Side-chain requirements for a minibinder against a Rhodobacterales hydrogenase expression/formation protein

The target, a hydrogenase expression/formation protein or possibly one domain of it, has the sequence: MTHPLIDRLSSEMGWQDLNDRDALDAFIQQPGAHALFVPGDPKRNLETADVAVILPELKMAFQGQFDCAVVGDDIETELRQETKVLKTPSLIFYRDGQMIGNIPKVRDWDEYMVRIAQILAQPVAAE

The starting minibinder has 65 residues: QSYLAGVLRLPRKEIRQLFKIWAKENGIDDPNIFGDDPNEAKPEYNDAYEEFLFAVIEAREAARQ

This is the structural model for those sequences.
Amino acid sequence: MTHPLIDRLSSEMGWQDLNDRDALDAFIQQPGAHALFVPGDPKRNLETADVAVILPELKMAFQGQFDCAVVGDDIETELRQETKVLKTPSLIFYRDGQMIGNIPKVRDWDEYMVRIAQILAQPVAAE
Amino acid sequence: QSYLAGVLRLPRKEIRQLFKIWAKENGIDDPNIFGDDPNEAKPEYNDAYEEFLFAVIEAREAARQ
């Protein structure tokens, strides 16, 4: 079952729905920083809906310093196992194909602003 | 519902309290709407929470004028 607050991310904002490995790899390997929204089960957790509405606000606040895509149900389990980010909803950040950070569960706005800035400042190769 | 325009950047606790107020205005008067788990509403209120968030989005968009 689709979730309307997640569906608007693609239908109104043009975000990709990453439904297989090839789509995921292509997205994270683009130049720049990328945020993956891993929704989990929106029918069992209000946090998924919260992240779905707050993430577009975060993207605007960071003025294009990252783009976003939604991780589809068919690849979500593989991604969680690969990254070890097991809790949902979560945001997983990549730069040039390399994971640079993650934020599991919903956070207050001020915490998102601090943590995302810290993630975006991290050098990939130096770590 | 002009009070909704600033909701998305509030702490989660305040968003939850505003949902409770909004829900009462919309015919759902349950003082324990979230039960004991702040991350899970009672199942009968999931659709109402989504409606609340859409109302917040609409107010946010209207305030951008």
């Amino acid at each position: 079952m689709t979730h309307p607050l997640i569906d608007r991310l693609s239908s109104e904002m043009g975000w990709q729905d990453l439904n297989d490995r090839d789509a995921l790899d292509a997205f994270i390997q683009q130049p720049g920083a990328h945020a993956l929204f891993v929704p989990g089960d929106p029918k069992r957790n209000l946090e998924t809906a919260d992240v779905a509405v707050i993430l577009p606000e975060l993207k605007m606040a960071f003025q294009g310093q990252f783009d976003c895509a939604v991780v589809g149900d068919d690849i979500e389990t593989e991604l969680r196992q690969e990254t070890k980010v097991l809790k949902t909803p979560s945001l997983i950040f990549y730069r040039d194909g390399q994971m640079i950070g993650n934020i599991p569960k919903v956070r207050d706005w001020d915490e998102y602003m601090v943590r995302i800035a810290q993630i975006l400042a991290q050098p990939v190769a130096a770590e | 519902q002009s009070y909704l325009a600033g909701v998305l950047r509030l702490p989660r606790k305040e968003i939850r309290q505003l949902f409770k107020i909004w829900a009462k205005e919309n015919g759902i008067d349950d003082p324990n709407i979230f039960g004991d788990d702040p991350n899970e509403a009672k199942p009968e209120y999931n659709d109402a929470y989504e409606e609340f968030l859409f109302a917040v989005i609409e107010a946010r968009e209207a305030a951008r004028q």

The site is largely helical. Hydrophobic target residues, including L5, L46, A49 and V53, lie among the charged R8, D50 and E57, while target loops contribute H3 and V106 to D108. The binder meets this surface with two helices and neighbouring loops. Every structure and outcome here reflects a prediction model's view of the interface, not a laboratory measurement. Each candidate is built on, and compared with, the best design so far, termed the current lead.

1. The N39D variant, modelled in complex with the target, is seemingly no different as a binder. The loop asparagine only grazes target L46 and E47, and the aspartate grazes L46 alone. The added charge appears too peripheral to matter, and the starting design remains the current lead.

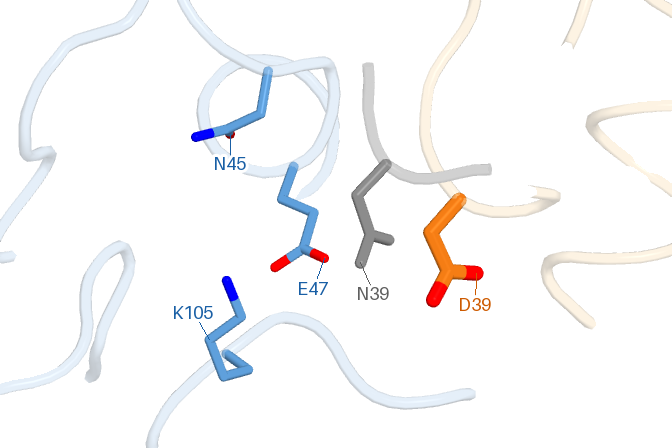
Binder change N39D beside target N45, E47 and K105, with the old side chain gray, the new one orange and target residues blue. Each close-up shows one of several predicted models, with close polar atoms joined by dashes; some don't hold up in repeat predictions, and the text doesn't count them.

2. With A41L, predicted target engagement improves. Both alanine and leucine at this loop position rest against target L46. The larger side chain may bury more of that hydrophobic residue, although it finds no new partner. The change is carried forward.

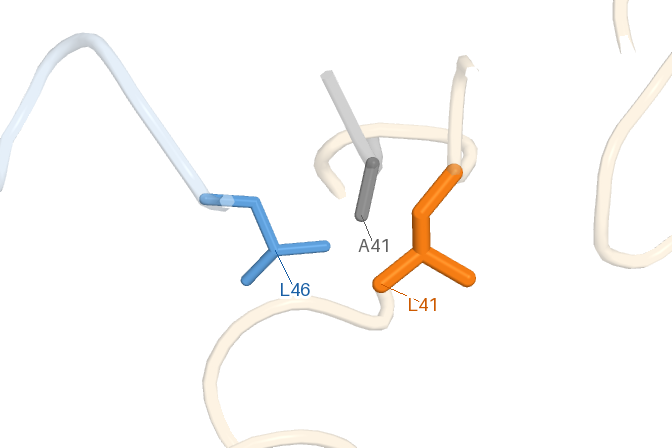
Binder change A41L beside target L46.

3. The model suggests that E50D leaves affinity about where it was. In binder helix 2, either acid forms a hydrogen bond with target H3 and lies against target L5, so the shorter side chain apparently has sufficient reach. The current lead is unchanged.

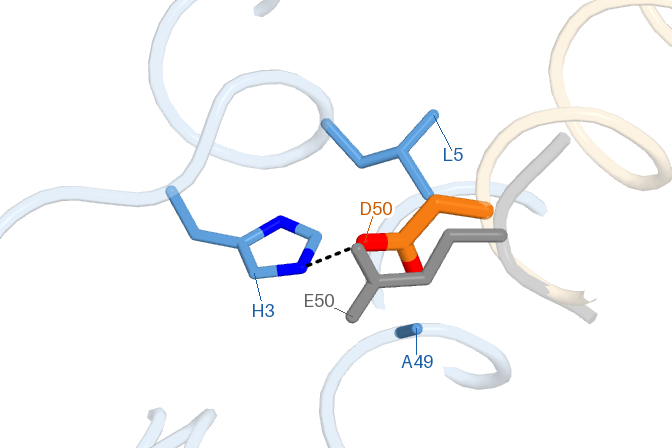
Binder change E50D with target H3, L5 and A49.

4. The P11V/L53I/R60L variant is modelled as a far weaker binder, and cannot be placed reliably on the target. In the current lead, loop residue P11 skims target D108, while in helix 2, L53 nestles among target L5, A49 and V53, and R60 forms a salt bridge with target E57. Leucine cannot supply that charge pair, and a β-branched isoleucine may fit the hydrophobic patch poorly. With three changes and no dependable structure, neither explanation can be confirmed. The candidate is discarded.

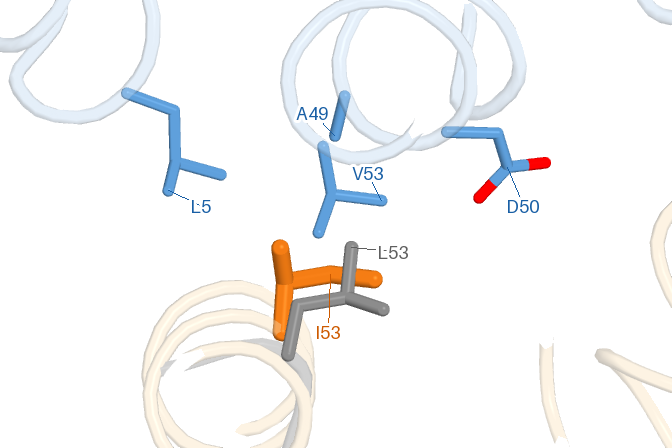
Binder change L53I with target L5, A49, D50 and V53.

5. For Y49N, computed engagement is comparable to that of the current lead. The helix 2 tyrosine covers target L46 and D50 and hydrogen bonds to the latter. Asparagine gives up the packing but keeps the bond, while binder R12 gains contact with target D50 and R107. Either feature could make the loss of the ring tolerable. Y49 is retained.

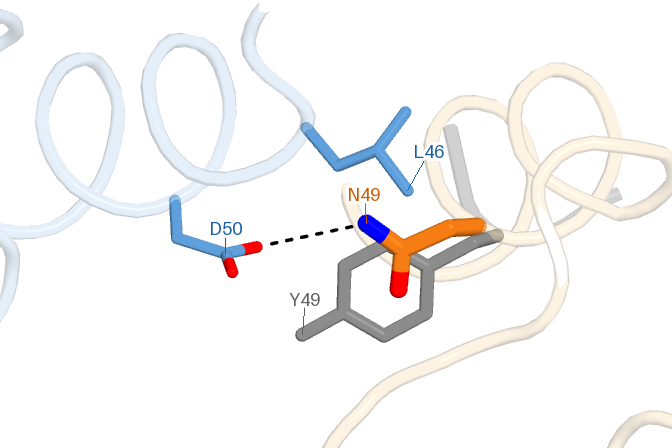
Binder change Y49N with target L46 and D50.

6. The model suggests that R12M raises affinity. In helix 1, the arginine lies against target V106 and D108, whereas methionine lies against target V106 and D50, with the backbone hydrogen bond to D108 preserved. Binder R16 also recovers contacts seen in the starting design, touching target L46 and forming a salt bridge with target D50. A flexible, uncharged side chain plausibly suits the surface around the valine and leaves the aspartate free to pair with R16. The change is kept.

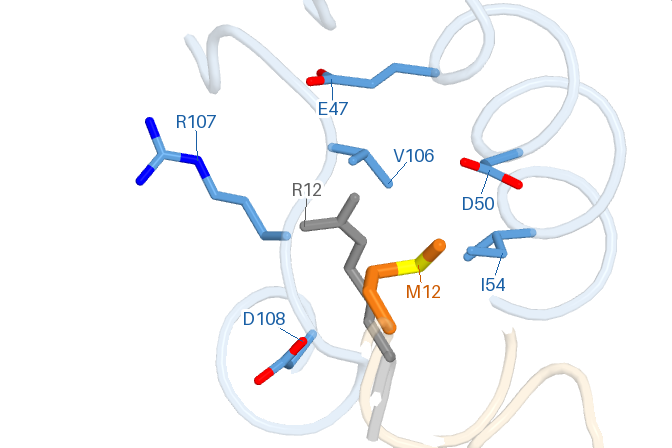
Binder change R12M with target E47, D50, I54, V106, R107 and D108.

7. Modelled with the target, the L8P/L18I/E50D variant is seemingly a stronger binder. Proline takes over the loop leucine's contacts with target V53 and E57, and position 18 in helix 1 has no lasting target contact in either form. Binder D50 keeps the hydrogen bond to target H3, its packing shifting from H3 to L5. Proline may stiffen the loop in a useful conformation, and E50D alone is neutral in candidate 3, but the gain cannot be assigned to one change. All three enter the current lead.

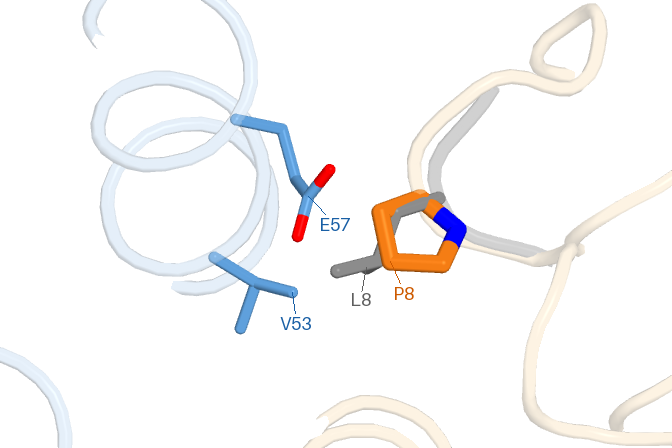
Binder change L8P with target V53 and E57.

8. N46E has little effect on predicted engagement. In the current lead this helix 2 asparagine has no consistent partner, and glutamate only brushes target K43. The opposite charges apparently meet too loosely to help, and the change is not adopted.

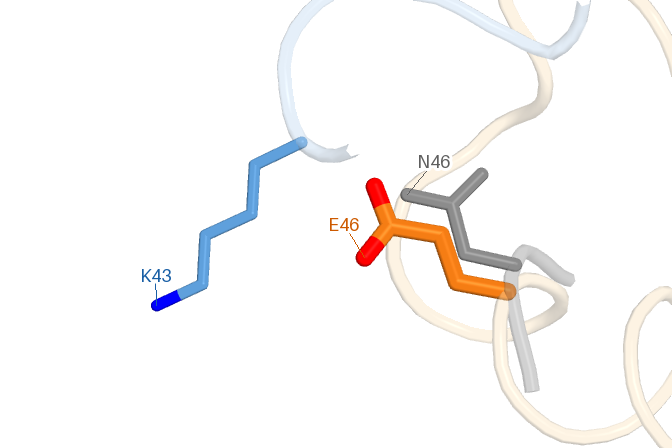
Binder change N46E beside target K43.

9. According to the model, L10I leaves affinity essentially as before. Both isomers sit in a binder loop at the fringe of target W109. Binder R9 gains a hydrogen bond to the backbone of target E57, without evident benefit, and L10 stays.

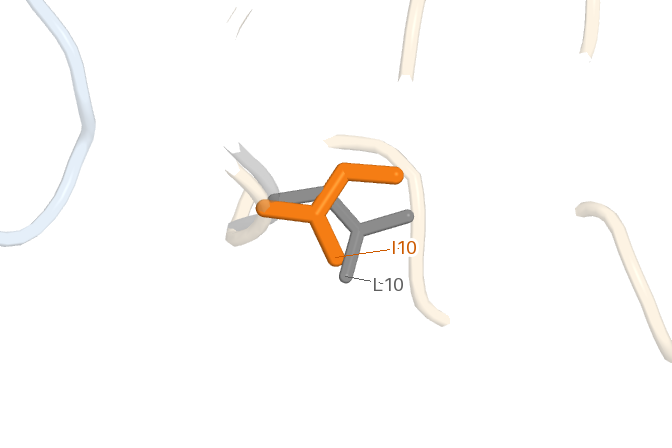
Binder change L10I, with no target residue near enough to be drawn.

10. The V56Y variant, in the modelled complex, appears a far weaker binder. The helix 2 valine makes no persistent target contact, whereas tyrosine reaches target V53. Although binder K13 also gains contact with target D108, binder P8 loses target V53 and E57, and binder R9 loses its salt bridge to E57. The bulky ring probably displaces this loop from the surface it occupies, so that one new contact costs several established ones. The change is rejected.

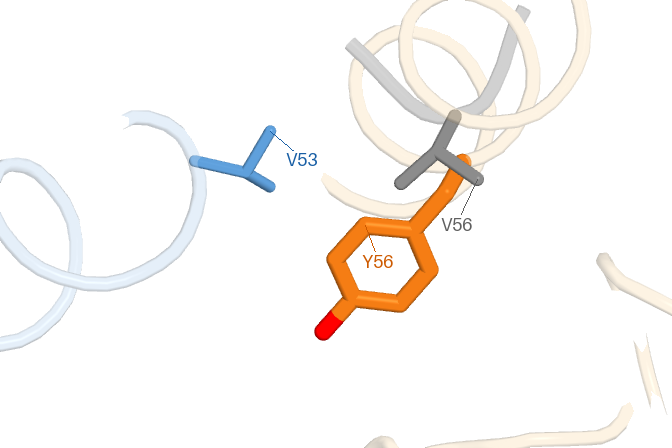
Binder change V56Y beside target V53.

11. With L10F, predicted engagement is similar to that of the current lead. Like leucine, phenylalanine makes only glancing contact with target W109, giving no sign that the two aromatic rings stack. The current lead stands.

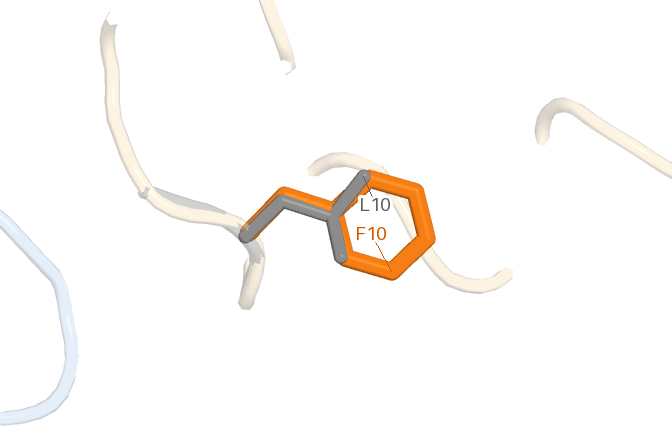
Binder change L10F, with no target residue within drawing range.

12. The model suggests that L10V/D50V/R60Q lowers affinity. V10 loses the marginal contact with target W109. V50 still touches target L5, but its side chain cannot hydrogen bond to target H3. Q60 stays against target E57, with a neutral hydrogen bond replacing the salt bridge. Since position 10 tolerates other hydrophobic residues, the two polar losses in helix 2 are the likelier causes, though neither is tested alone. None of the changes is kept.

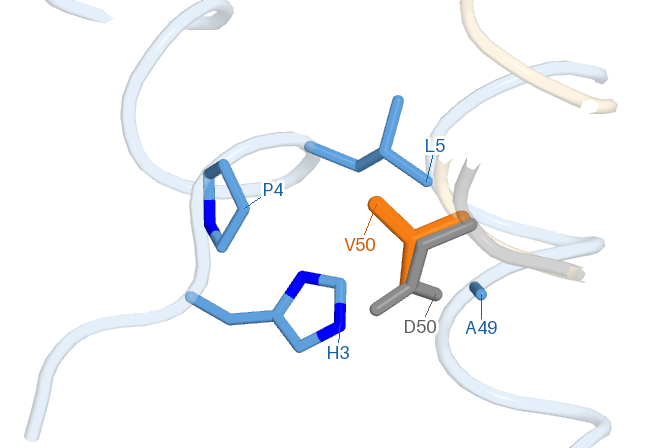
Binder change D50V with target H3, P4, L5 and A49.

13. The F34W variant is modelled as binding about equally well. Tryptophan turns a faint loop contact with target L46 into firmer packing, but binder R16 loses its salt bridge with target D50. The two effects may cancel, and F34 is retained.

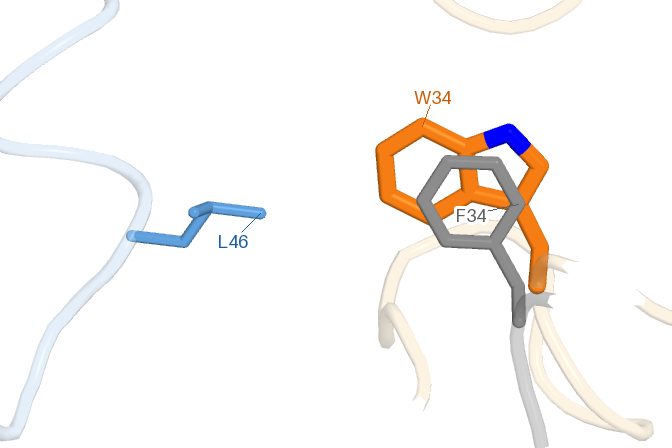
Binder change F34W beside target L46.

14. Computed engagement with N39F is close to that of the current lead. Asparagine lightly touches target L46, and phenylalanine finds no stable partner. As with aspartate earlier, the side chain at this loop position seems to matter little, and the change is dropped.

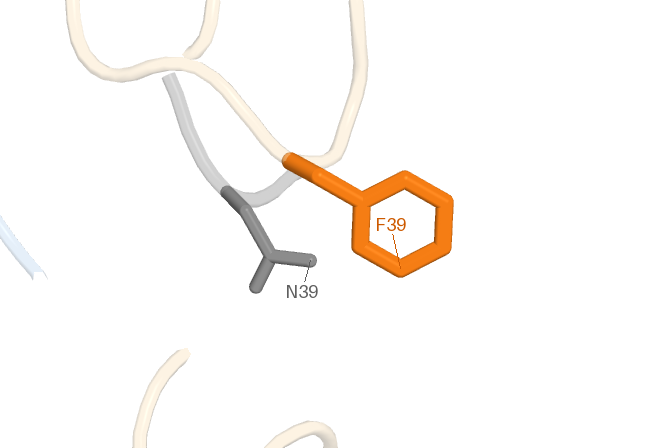
Binder change N39F, with no target residue close enough to show.

15. The model suggests that the reversion L41A leaves affinity roughly where it was. Alanine still meets target L46, binder F34 settles against the same residue, and binder N39 gains a backbone-to-backbone hydrogen bond with L46 and contact with target E47. The loop may thus compensate for the smaller side chain, and the advantage of leucine in candidate 2 may depend on the surrounding sequence. L41 stays.

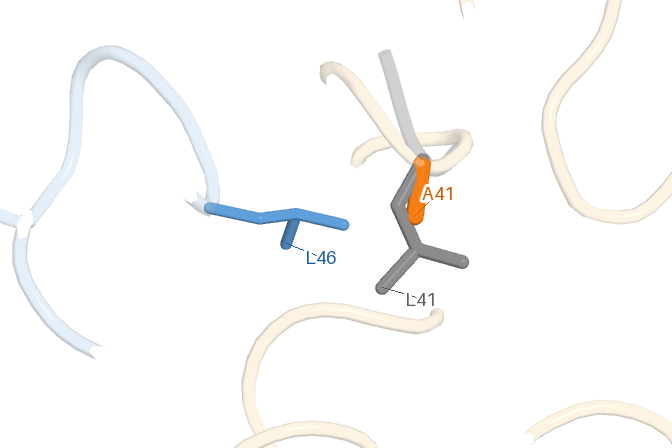
Binder change L41A beside target L46.

16. The Y49T variant, modelled on the target, is seemingly a weaker binder. Threonine keeps contact with target L46 but neither touches nor hydrogen bonds to target D50. Asparagine, which keeps that bond on an earlier lead, is tolerated, suggesting that the bond matters more than the ring. Threonine's modest helix propensity could also contribute. The change is rejected.

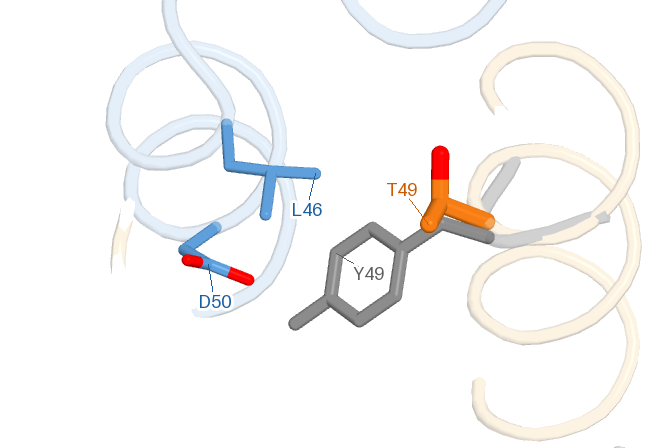
Binder change Y49T with target L46 and D50.

17. With M12F/I57L/E61P, predicted engagement is greatly reduced. F12 preserves the contact with target V106 and the backbone hydrogen bond to target D108, but no longer touches target D50. In helix 2, L57 meets target R8 and V53 as isoleucine does. P61 loses the glutamate's salt bridge with target R8, while also removing a like charge near target E12. That lost bridge and proline's tendency to break helices are plausible causes, but the three changes are not separated. The current lead is retained.

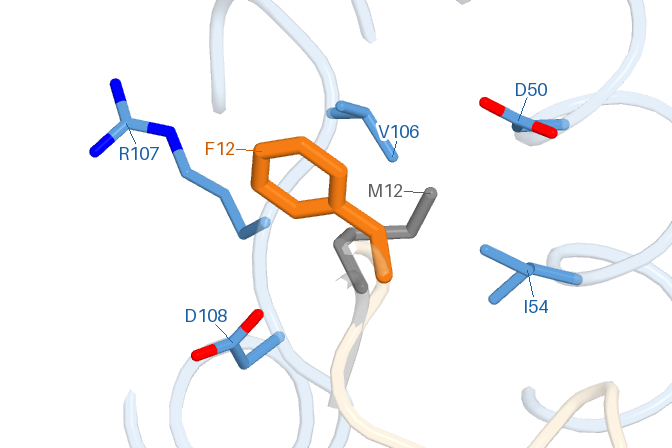
Binder change M12F with target D50, I54, V106, R107 and D108.

The best design overall is candidate 7, which carries L8P/R12M/L18I/A41L/E50D. Its interface is confidently modelled, and it is predicted to bind far better than the starting design. Its sequence is: QSYLAGVPRLPMKEIRQIFKIWAKENGIDDPNIFGDDPNELKPEYNDAYDEFLFAVIEAREAARQ

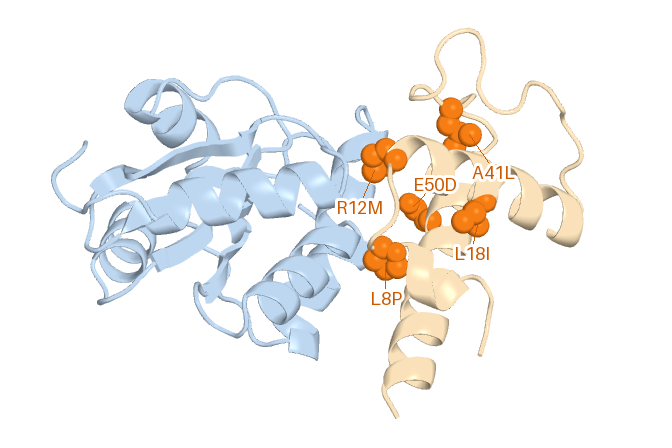
The final complex, with the target pale blue, the binder pale orange and side chains that differ from the start as orange spheres.

The predictions favor a hydrophobic centre bordered by matched polar groups. In binder helix 2, L53, F54 and I57 together cover target P4, L5, A49 and V53. Around them, the favored binder has an acid of either length at position 50 for target H3, and a side chain at 49 able to hydrogen bond with target D50. Binder R9 and R60 pair with target E57, binder R16 with target D50, and binder E61 with target R8, although none of these charged binder residues is changed alone. Elsewhere on the binder, methionine is preferred to arginine at 12, beside target V106. Proline at 8 fits against target V53 and E57, and a nonpolar residue at 41 meets target L46, with leucine helping in one background only.

Binder positions 10, 34, 39 and 46 offer no predicted gain from the changes tried. The predictions argue against a bulky ring at 56 and against threonine at 49. Less certainly, because the evidence comes from combined changes, they also disfavor removing the charges at 50 and 60, introducing β-branching at 53, and placing proline within helix 2.